Mutating an antibody Fv against an HxlR-family regulator

The target was a bacterial transcriptional regulator of the HxlR family: MYKRKTLLDLSCGIRITMEIIGSKWKPCLIDALRETPKRPSQLHREIPEAISRVLDQNLRELEAHGIIEKKIYAELPPHSEYALTELGKSVLPLIDILDEWGENHRYIFEK

The starting Fv, with heavy (HC) and light (LC) chains each numbered sequentially, was: VH: EVTLKESGPALVKPTQTLTLTCTFSGFSEKKKRRRIGWIRQPPGKALEWLANIVSDDIKYYNPSLKNRLTISKDTSKNQVVLTMTNMDPVDTATYYCARGKSSYFKVWGQGTMVTVSS VL: DIQMTQSPSSLSASVGDRVTITCLASEDLGLFLAWYQQKPGKAPKLLIYAGFALKSGVPSRFSGSGSGTDYTLTISSLQPEDFATYYCQQDKVYPWTFGGGTKVEIK

Folding the sequences together gives this model.
């Protein structure tokens, strides 16, 4: 007898969206890749307050969902870069809306 | 509450190089990721995008201007500089600098009119 | 390059009228579209970004809609201060391109 996996509720667009980008760092990682591909080390330096293992897990999950892709260069030393896919780029306007809303509500955290 | 102001010559002769400076203020955060773009508008005509700069390594130019454009950043002076070579009377326009995060232009300068004639 | 066709090129309307302005793109833009208002002798001002999102401080009578290649700016109840030229802009791919503009005149 095999174990059944919990199914994602596909009738809810918010839950689908949160499954894809719903973590503390995933929106920031997508935004960081807006202009150019970047090495994992560059992404870690851009988000220094995040634990490196957490960022790496987020990158793997974004790749698994087809939001980013990894390109491997056979140079010496070898290196890889992440880039947004076309699906990943389509998220950027949503990131802009989130950013604008957050900027207008900074007062919630200011005393 | 960032403000932008364009400066440069009001009159340029054909074939000369135009240099425009965008000075921004109201924000003193060091090494801020500001996207600055240049847009022009000939009298009575539509807006035309010219160039964007994010950093010294990340720049975009309108290819219709055939490498006549160079954009650079001077972070020590809070300035972005656009140069445009080989000016022609058809380049007569109001030139704007504008700021956005990475898309659309959220804040615009007042614009500076540049006339190209003998 | 993405071509942006804006219509009408001009219109006249009375205060209180509902005004619609259309912008057609030569390719699918998704949400990569902005709208600007420009008054004579002034710089453009951002009204709408991300296809439909209203910039902070813009009156709620302005709205953006559409998707794919067809986009609309609507002014639900035209006011005297809305006399201006309106531009759409795609920011999906470089070069970024603007529509030809729509001049709104109040009768």
């Amino acid at each position: 007898m095999y174990k059944r996996k919990t199914l994602l509720d596909l009738s809810c667009g918010i839950r689908i969206t949160m499954e894809i980008i719903g973590s503390k760092w995933k929106p920031c990682l997508i935004d960081a890749l807006r202009e150019t591909p970047k090495r994992p080390s560059q992404l870690h330096r851009e988000i220094p307050e995040a634990i490196s293992r957490v960022l790496d897990q987020n990158l793997r999950e974004l790749e698994a969902h087809g939001i980013i892709e990894k390109k491997i260069y056979a140079e010496l030393p070898p290196h890889s870069e992440y880039a947004l896919t076309e699906l990943g780029k389509s998220v950027l306007p949503l990131i802009d809306i989130l950013d604008e809303w957050g900027e207008n509500h900074r007062y919630i955290f200011e005393k | 509450e960032v403000t932008l102001k364009e400066s440069g010559p009001a009159l340029v002769k054909p074939t000369q190089t135009l240099t425009l400076t965008c000075t921004f203020s109201g924000f003193s955060e060091k090494k801020k990721r500001r996207r600055i773009g240049w847009i022009r508008q000939p009298p009575g005509k539509a807006l035309e995008w010219l160039a964007n700069i994010v950093s010294d390594d990340i720049k975009y130019y309108n290819p219709s201007l055939k490498n006549r454009l160079t954009i650079s950043k001077d972070t020590s002076k809070n300035q972005v500089v656009l140069t445009m070579t080989n000016m022609d009377p058809v380049d007569t326009a109001t030139y704007y600098c504008a700021r956005g995060k990475s898309s659309y232009f959220k804040v615009w300068g007042q614009g500076t009119m540049v006339t190209v004639s003998s | 390059d993405i071509q942006m066709t804006q219509s009408p090129s001009s219109l006249s309307a009375s205060v209180g009228d509902r005004v619609t302005i259309t912008c057609l793109a030569s390719e699918d833009l998704g949400l990569f579209l902005a709208w600007y208002q420009q008054k004579p002798g002034k710089a453009p001002k951002l009204l709408i970004y991300a296809g439909f999102a209203l910039k902070s401080g813009v009156p709620s009578r302005f709205s953006g809609s559409g998707s794919g290649t067809d986009y609309t700016l609507t002014i639900s109840s035209l006011q005297p201060e809305d006399f201006a030229t309106y531009y759409c802009q795609q920011d999906k791919v470089y070069p970024w391109t603007f529509g030809g503009g729509t001049k709104v005149e109040i009768k």

All structures and binding outcomes described here were computed predictions, and none was measured.

1. HC Ile58Leu + LC Ala53Leu replaced an isoleucine resting on target Glu35 and Thr36 and an alanine against target Ile97. The pair was expected to hurt binding, and the starting design remained the parent. No reliable complex emerged, so neither leucine could be singled out.

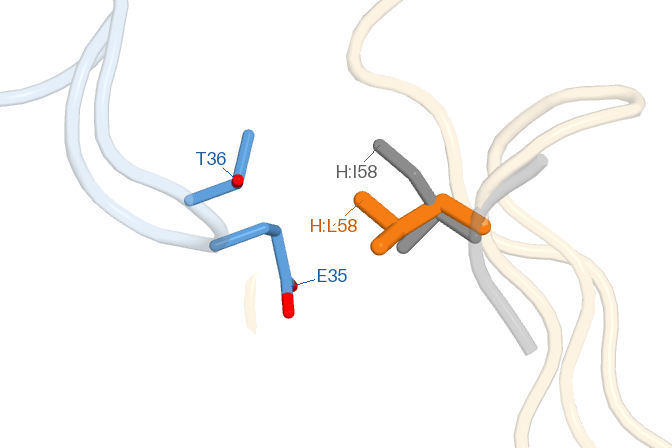
HC Ile58Leu beside target Glu35 and Thr36, with the old side chain gray, the new one orange and target residues blue. The close-ups each come from a single predicted structure, whose polar contacts are dashed; a bond that most other predictions lack is treated as absent in the text.

2. HC Ser102Gln + HC Tyr104Asn + LC Ala50Ile altered residues hydrogen-bonded to target Arg34 and Glu100, respectively, and an alanine against Pro93 and Ile97. These mutations were expected to hurt and were dropped. The binding geometry was uncertain; lost aromatic packing or crowding at the alanine site might have contributed.

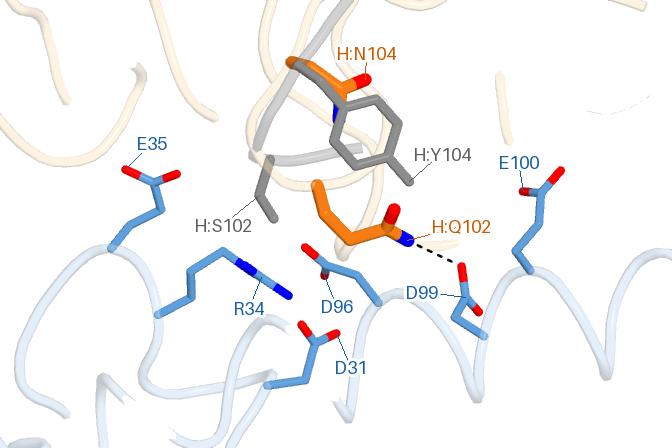
HC Ser102Gln + HC Tyr104Asn near target Arg34, Asp96 and Glu100.

3. HC Tyr60Phe + HC Ser102Arg changed residues that hydrogen-bonded to target Glu35 and Arg34. Little difference was expected, so the parent stayed. The phenylalanine lay against Glu35, and the arginine formed salt bridges with target Asp31 and Asp99. Repulsion from target Arg34 and loss of the bridge from HC Arg33 to target Glu46 may have offset those gains.

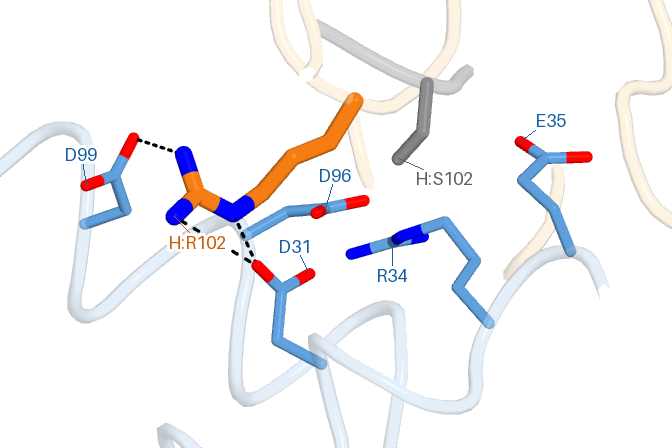
HC Ser102Arg among target Asp31, Arg34 and Asp99.

4. HC Lys106Ser + LC Phe32Asn removed a lysine paired with target Glu100 and Glu103 and a ring covering Lys89, Leu92 and Pro93. The variant was expected to be neutral and was not kept. Both replacements made little or no contact, but LC Lys55 now bridged to target Glu100, perhaps compensating in part.

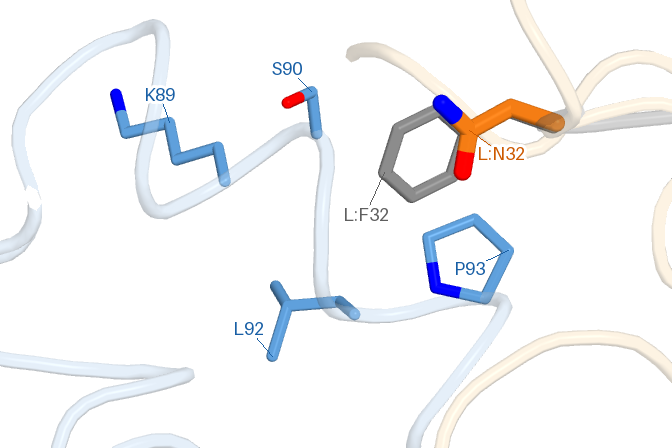
LC Phe32Asn beside target Lys89, Leu92 and Pro93.

5. HC Arg33Lys + HC Arg35Trp + HC Ser102Gly replaced the salt-bridge partners of target Glu46 and Glu35 and the serine bonded to target Arg34. Expected neither to help nor to hurt, they were set aside. The tryptophan and glycine only grazed the target. New bridges, from HC Lys33 to target Asp31 and HC Arg34 to target Glu103, possibly balanced the losses.

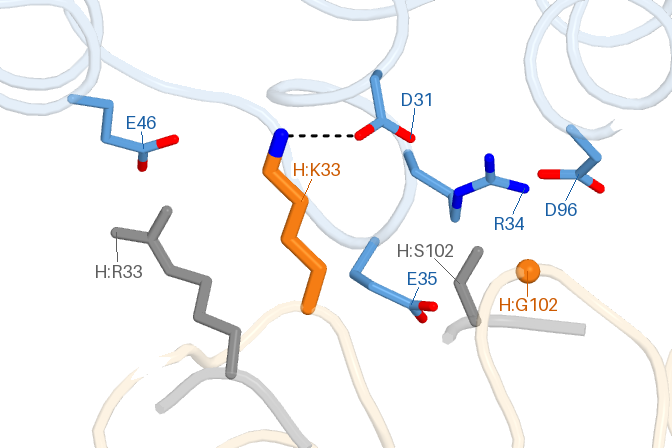
HC Arg33Lys + HC Ser102Gly with target Asp31, Arg34, Glu46 and Asp96.

6. HC Ile58His + HC Lys106His + LC Phe32Trp changed the isoleucine on target Glu35 and Thr36, the lysine bridging Glu100 and Glu103, and the ring over Pro93. The combination was expected to hurt and was discarded. It could not be placed reliably, leaving the cause open, although a mostly neutral histidine is a poor substitute for lysine's charge.

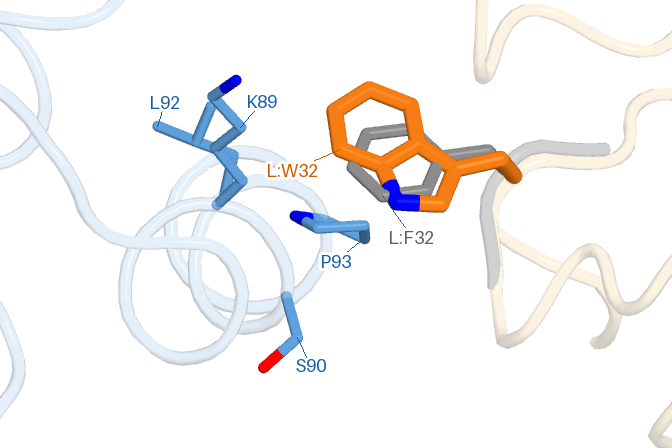
LC Phe32Trp near target Lys89, Leu92 and Pro93.

7. LC Lys55Tyr + LC Asp91Asn neutralized two residues that lacked consistent target contacts. This was expected to help, and the variant became the parent. The tyrosine merely brushed target Glu100 and the asparagine made no lasting contact, so the contacts did not explain the gain.

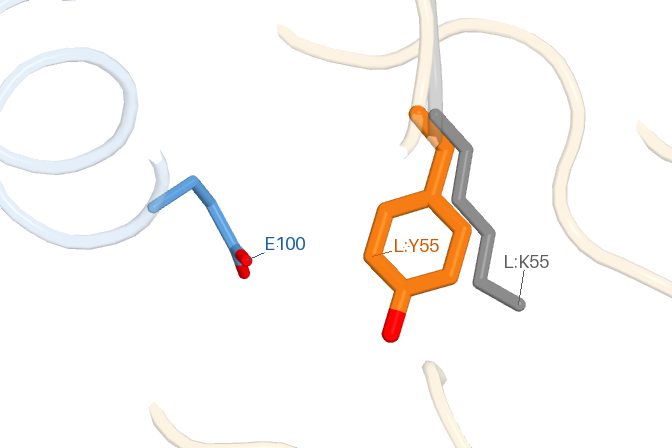
LC Lys55Tyr beside target Glu100.

8. HC Tyr60Arg + HC Ser102Gly + LC Tyr55His replaced a tyrosine bonded to target Glu35, a serine now grazing target Arg34 and Asp96, and the tyrosine near Glu100. Binding was expected to stay level, and the parent was retained. The arginine hydrogen-bonded to the Glu35 backbone and the histidine to Glu100, but HC Tyr104 lost its own bond to Glu100, suggesting an even trade.

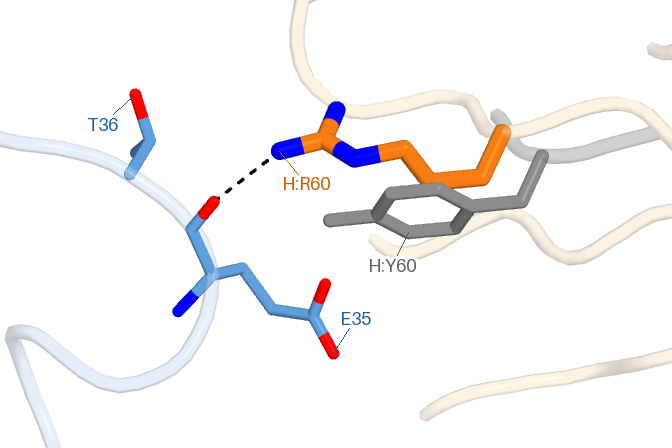
HC Tyr60Arg beside target Glu35 and Thr36.

9. HC Arg33Lys + HC Val54Phe + HC Gly100Leu + LC Phe32Asn altered an arginine holding target Glu46 and the Asp31 backbone, a valine on Glu35, a glycine without a steady partner, and the ring on Leu92 and Pro93. Together they were expected to hurt, and none was kept. The new phenylalanine still met Glu35, but the lysine and asparagine made only faint contacts, the leucine added none, and HC Tyr60 lost its hydrogen bond. The losses probably accumulated.

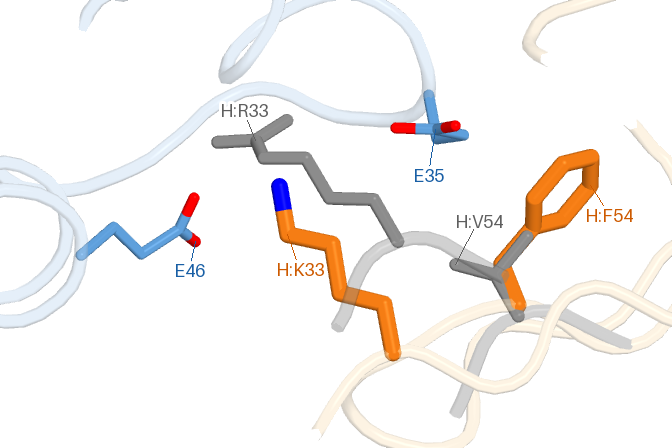
HC Arg33Lys + HC Val54Phe near target Glu35 and Glu46, with the parent superimposed on the new pose.

10. HC Lys106Arg + LC Tyr49Lys + LC Ala50Phe changed the lysine bridging target Glu100 and Glu103, a framework tyrosine against Ile97 and Glu100, and the alanine on Pro93 and Ile97. The set was expected to hurt severely, so the parent stood. No dependable pose was found; added charge and bulk may have spoiled the nonpolar fit around Ile97.

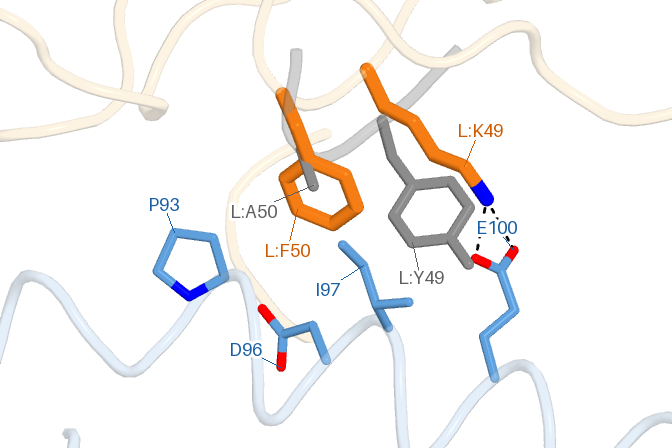
LC Tyr49Lys + LC Ala50Phe near target Pro93, Ile97 and Glu100.

11. HC Arg33Lys + HC Tyr60Arg exchanged the arginine holding target Glu46 and Asp31 and the tyrosine bonded to Glu35. No real change was expected, and the pair was not adopted. The lysine preserved the Glu46 bridge while the new arginine bonded to the Glu35 backbone, apparently substituting comparable interactions.

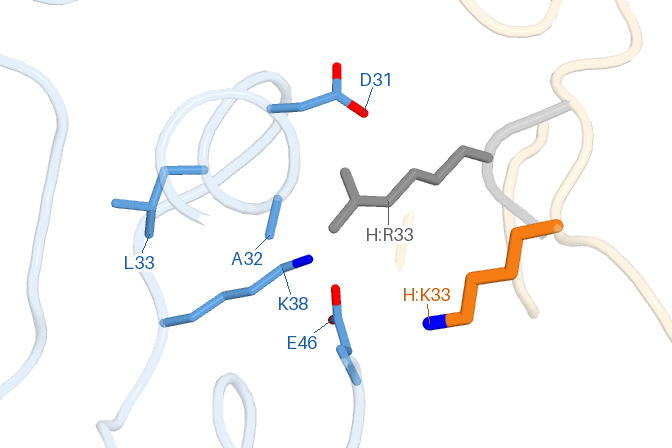
HC Arg33Lys among target Asp31, Lys38 and Glu46.

12. HC Arg33Lys + HC Arg35Trp + HC Tyr60Arg + HC Lys106Ala repeated that pair and also replaced the residues bridging to target Glu35 and to Glu100 and Glu103. This set was expected to hurt and was dropped. HC Arg60 bridged to Glu35, but the new lysine and tryptophan scarcely reached the target, and the alanine had no stable contact. Comparison with variant 11 implicated one or both added mutations, plausibly through lost charge pairing.

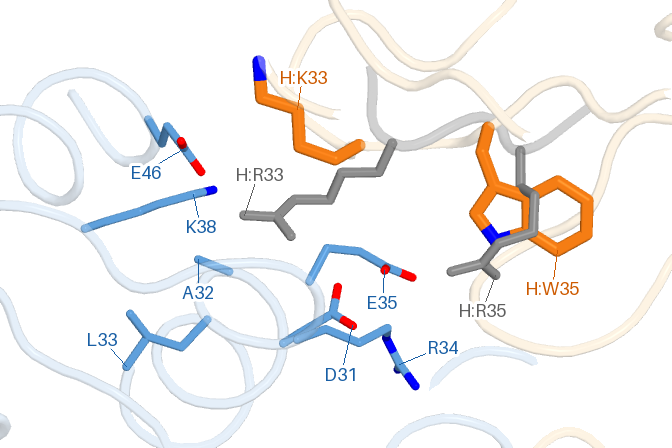
HC Arg33Lys + HC Arg35Trp near target Asp31, Glu35 and Glu46.

13. HC Lys106Val + LC Tyr49Arg + LC Ala53Met replaced the lysine paired with target Glu100 and Glu103 and two residues lying against Ile97. Expected to hurt greatly, these were also discarded. The complex could not be modelled with confidence. As in variant 10, charge and bulk beside Ile97 were plausible causes, alongside removal of the lysine.

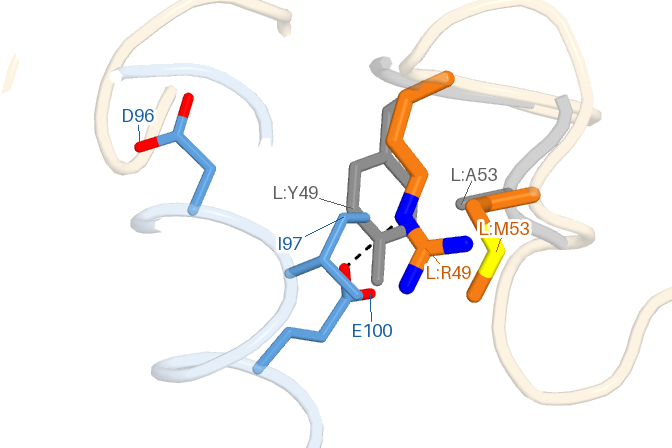
LC Tyr49Arg + LC Ala53Met near target Asp96, Ile97 and Glu100.

14. HC Glu29Lys + HC Lys30Tyr + HC Tyr60Arg changed two CDR-H1 residues without steady contacts and the tyrosine bonded to target Glu35. The three were expected to help and were carried forward. HC Tyr30 lay against target Arg106 and Glu110, hydrogen-bonding to the latter, while HC Lys29 found no partner. HC Arg60 held Glu35 by both backbone and charge, joined by LC Tyr94. Because the arginine had appeared in neutral variants, the new CDR-H1 contact seemed the likelier contributor, though it was not isolated.

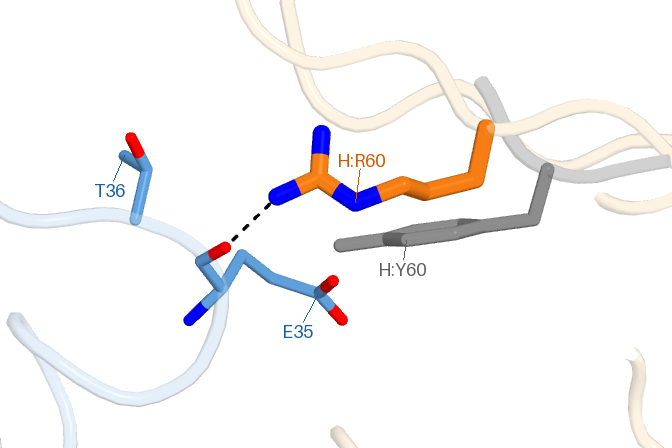
HC Tyr60Arg with target Glu35 and Thr36.

15. LC Lys92Tyr + LC Val93Asn altered two CDR-L3 residues that had no persistent hold on the target. They were expected to help, giving a new parent. The tyrosine hydrogen-bonded to target Glu86, lay along target Lys89 and bonded to it through its own backbone; the asparagine also bonded to Lys89. Neutral polar groups probably suited this lysine better than another positive charge nearby.

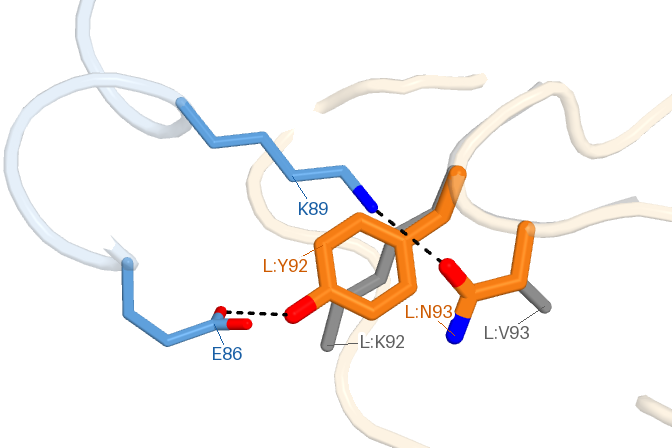
LC Lys92Tyr + LC Val93Asn beside target Glu86 and Lys89.

16. HC Arg35Trp + HC Val54Trp + HC Ser102Gly + HC Ser103Tyr replaced an arginine bridging target Glu35, a valine grazing it, and serines then bonded to target Asp96 and Arg34. The combination was expected to help, and all four entered the parent. HC Trp54 and HC Tyr103 covered target Arg34 and Glu35, the tyrosine hydrogen-bonding to both, while HC Trp35 and HC Gly102 made little or no contact. HC Asp56 gained a bridge to target Lys38. Aromatic packing along the loop's long side chains may have outweighed the lost bonds.

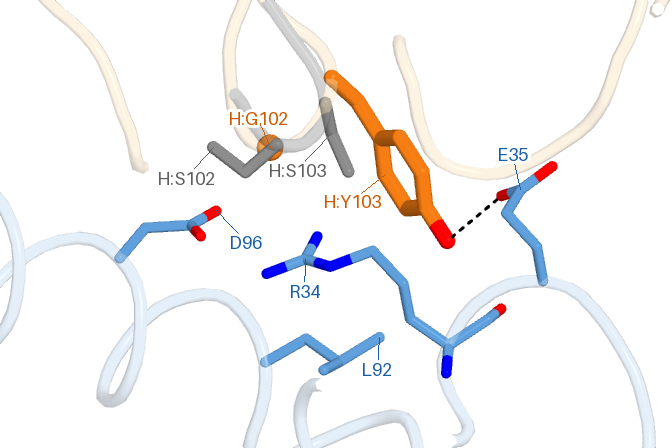
HC Ser102Gly + HC Ser103Tyr near target Arg34, Glu35 and Asp96.

17. HC Ile58Trp + HC Lys101His + LC Tyr92Leu changed the isoleucine on target Thr36, a lysine bridging Asp99 and Glu103, and the tyrosine holding Glu86 and Lys89. They were expected to hurt, leaving the parent in place. The tryptophan covered target Glu35 and Thr36, but the histidine bonded only to Asp31 and the leucine disengaged. The lost polar interactions likely dominated.

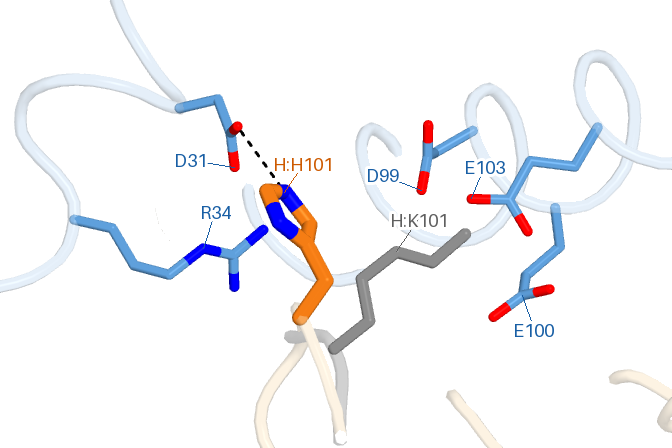
HC Lys101His among target Asp31, Asp99 and Glu103.

18. HC Asp56Asn + HC Lys101His + HC Gly102Asn + LC Gly30Phe replaced the aspartate paired with target Lys38, the same bridging lysine, and glycines skimming target Arg34, Asp96 and Pro93. This set was expected to hurt substantially and was rejected. HC Asn56 only brushed Lys38, the histidine hydrogen-bonded to target Asp99, HC Asn102 pressed against Asp96, and the phenylalanine added little. With HC Arg34 also releasing target Glu103, the loss of several salt bridges was a likely cause.

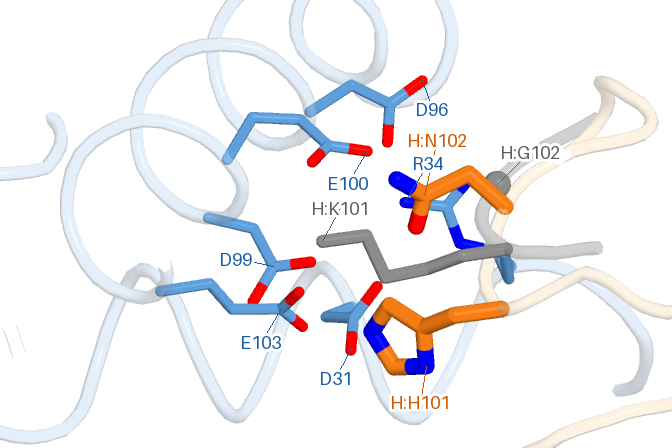
HC Lys101His + HC Gly102Asn near target Asp96, Asp99 and Glu103.

The best design was variant 16, which also carried the mutations of variants 7, 14 and 15 and was predicted to bind far better than the starting Fv: VH: EVTLKESGPALVKPTQTLTLTCTFSGFSKYKKRRWIGWIRQPPGKALEWLANIWSDDIKRYNPSLKNRLTISKDTSKNQVVLTMTNMDPVDTATYYCARGKGYYFKVWGQGTMVTVSS VL: DIQMTQSPSSLSASVGDRVTITCLASEDLGLFLAWYQQKPGKAPKLLIYAGFALYSGVPSRFSGSGSGTDYTLTISSLQPEDFATYYCQQNYNYPWTFGGGTKVEIK

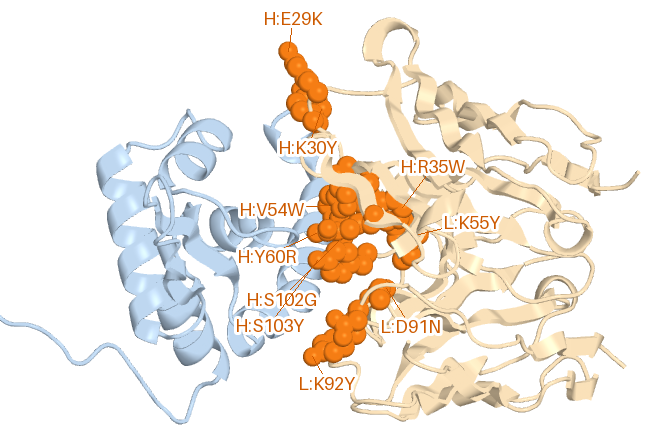
The final complex, with the target pale blue, the binder pale orange and side chains differing from the start as orange spheres.

The predictions favored positive side chains facing the target's acidic residues: HC Lys101, HC Lys106 and HC Arg34 along Asp99, Glu100 and Glu103, HC Arg33 at Asp31 and Glu46, and HC Arg60 at Glu35. They also favored aromatic rings around the target's Arg34–Glu35 loop, supplied by HC Trp54, HC Tyr103 and LC Tyr94. Neutral polar residues extended the interface, with LC Tyr92 and LC Asn93 at the target's Glu86–Lys89 site and HC Tyr30 at target Arg106.

Over target Pro93 and Ile97, the favored surface was uncharged, combining LC Leu31, LC Phe32, LC Tyr49 and LC Phe52 with the small LC Ala50 and LC Ala53. The predictions argued against enlarging those alanines, putting a positive charge at LC position 49, replacing HC Ile58 or exchanging HC Lys101 for histidine, although each was tested only alongside other mutations.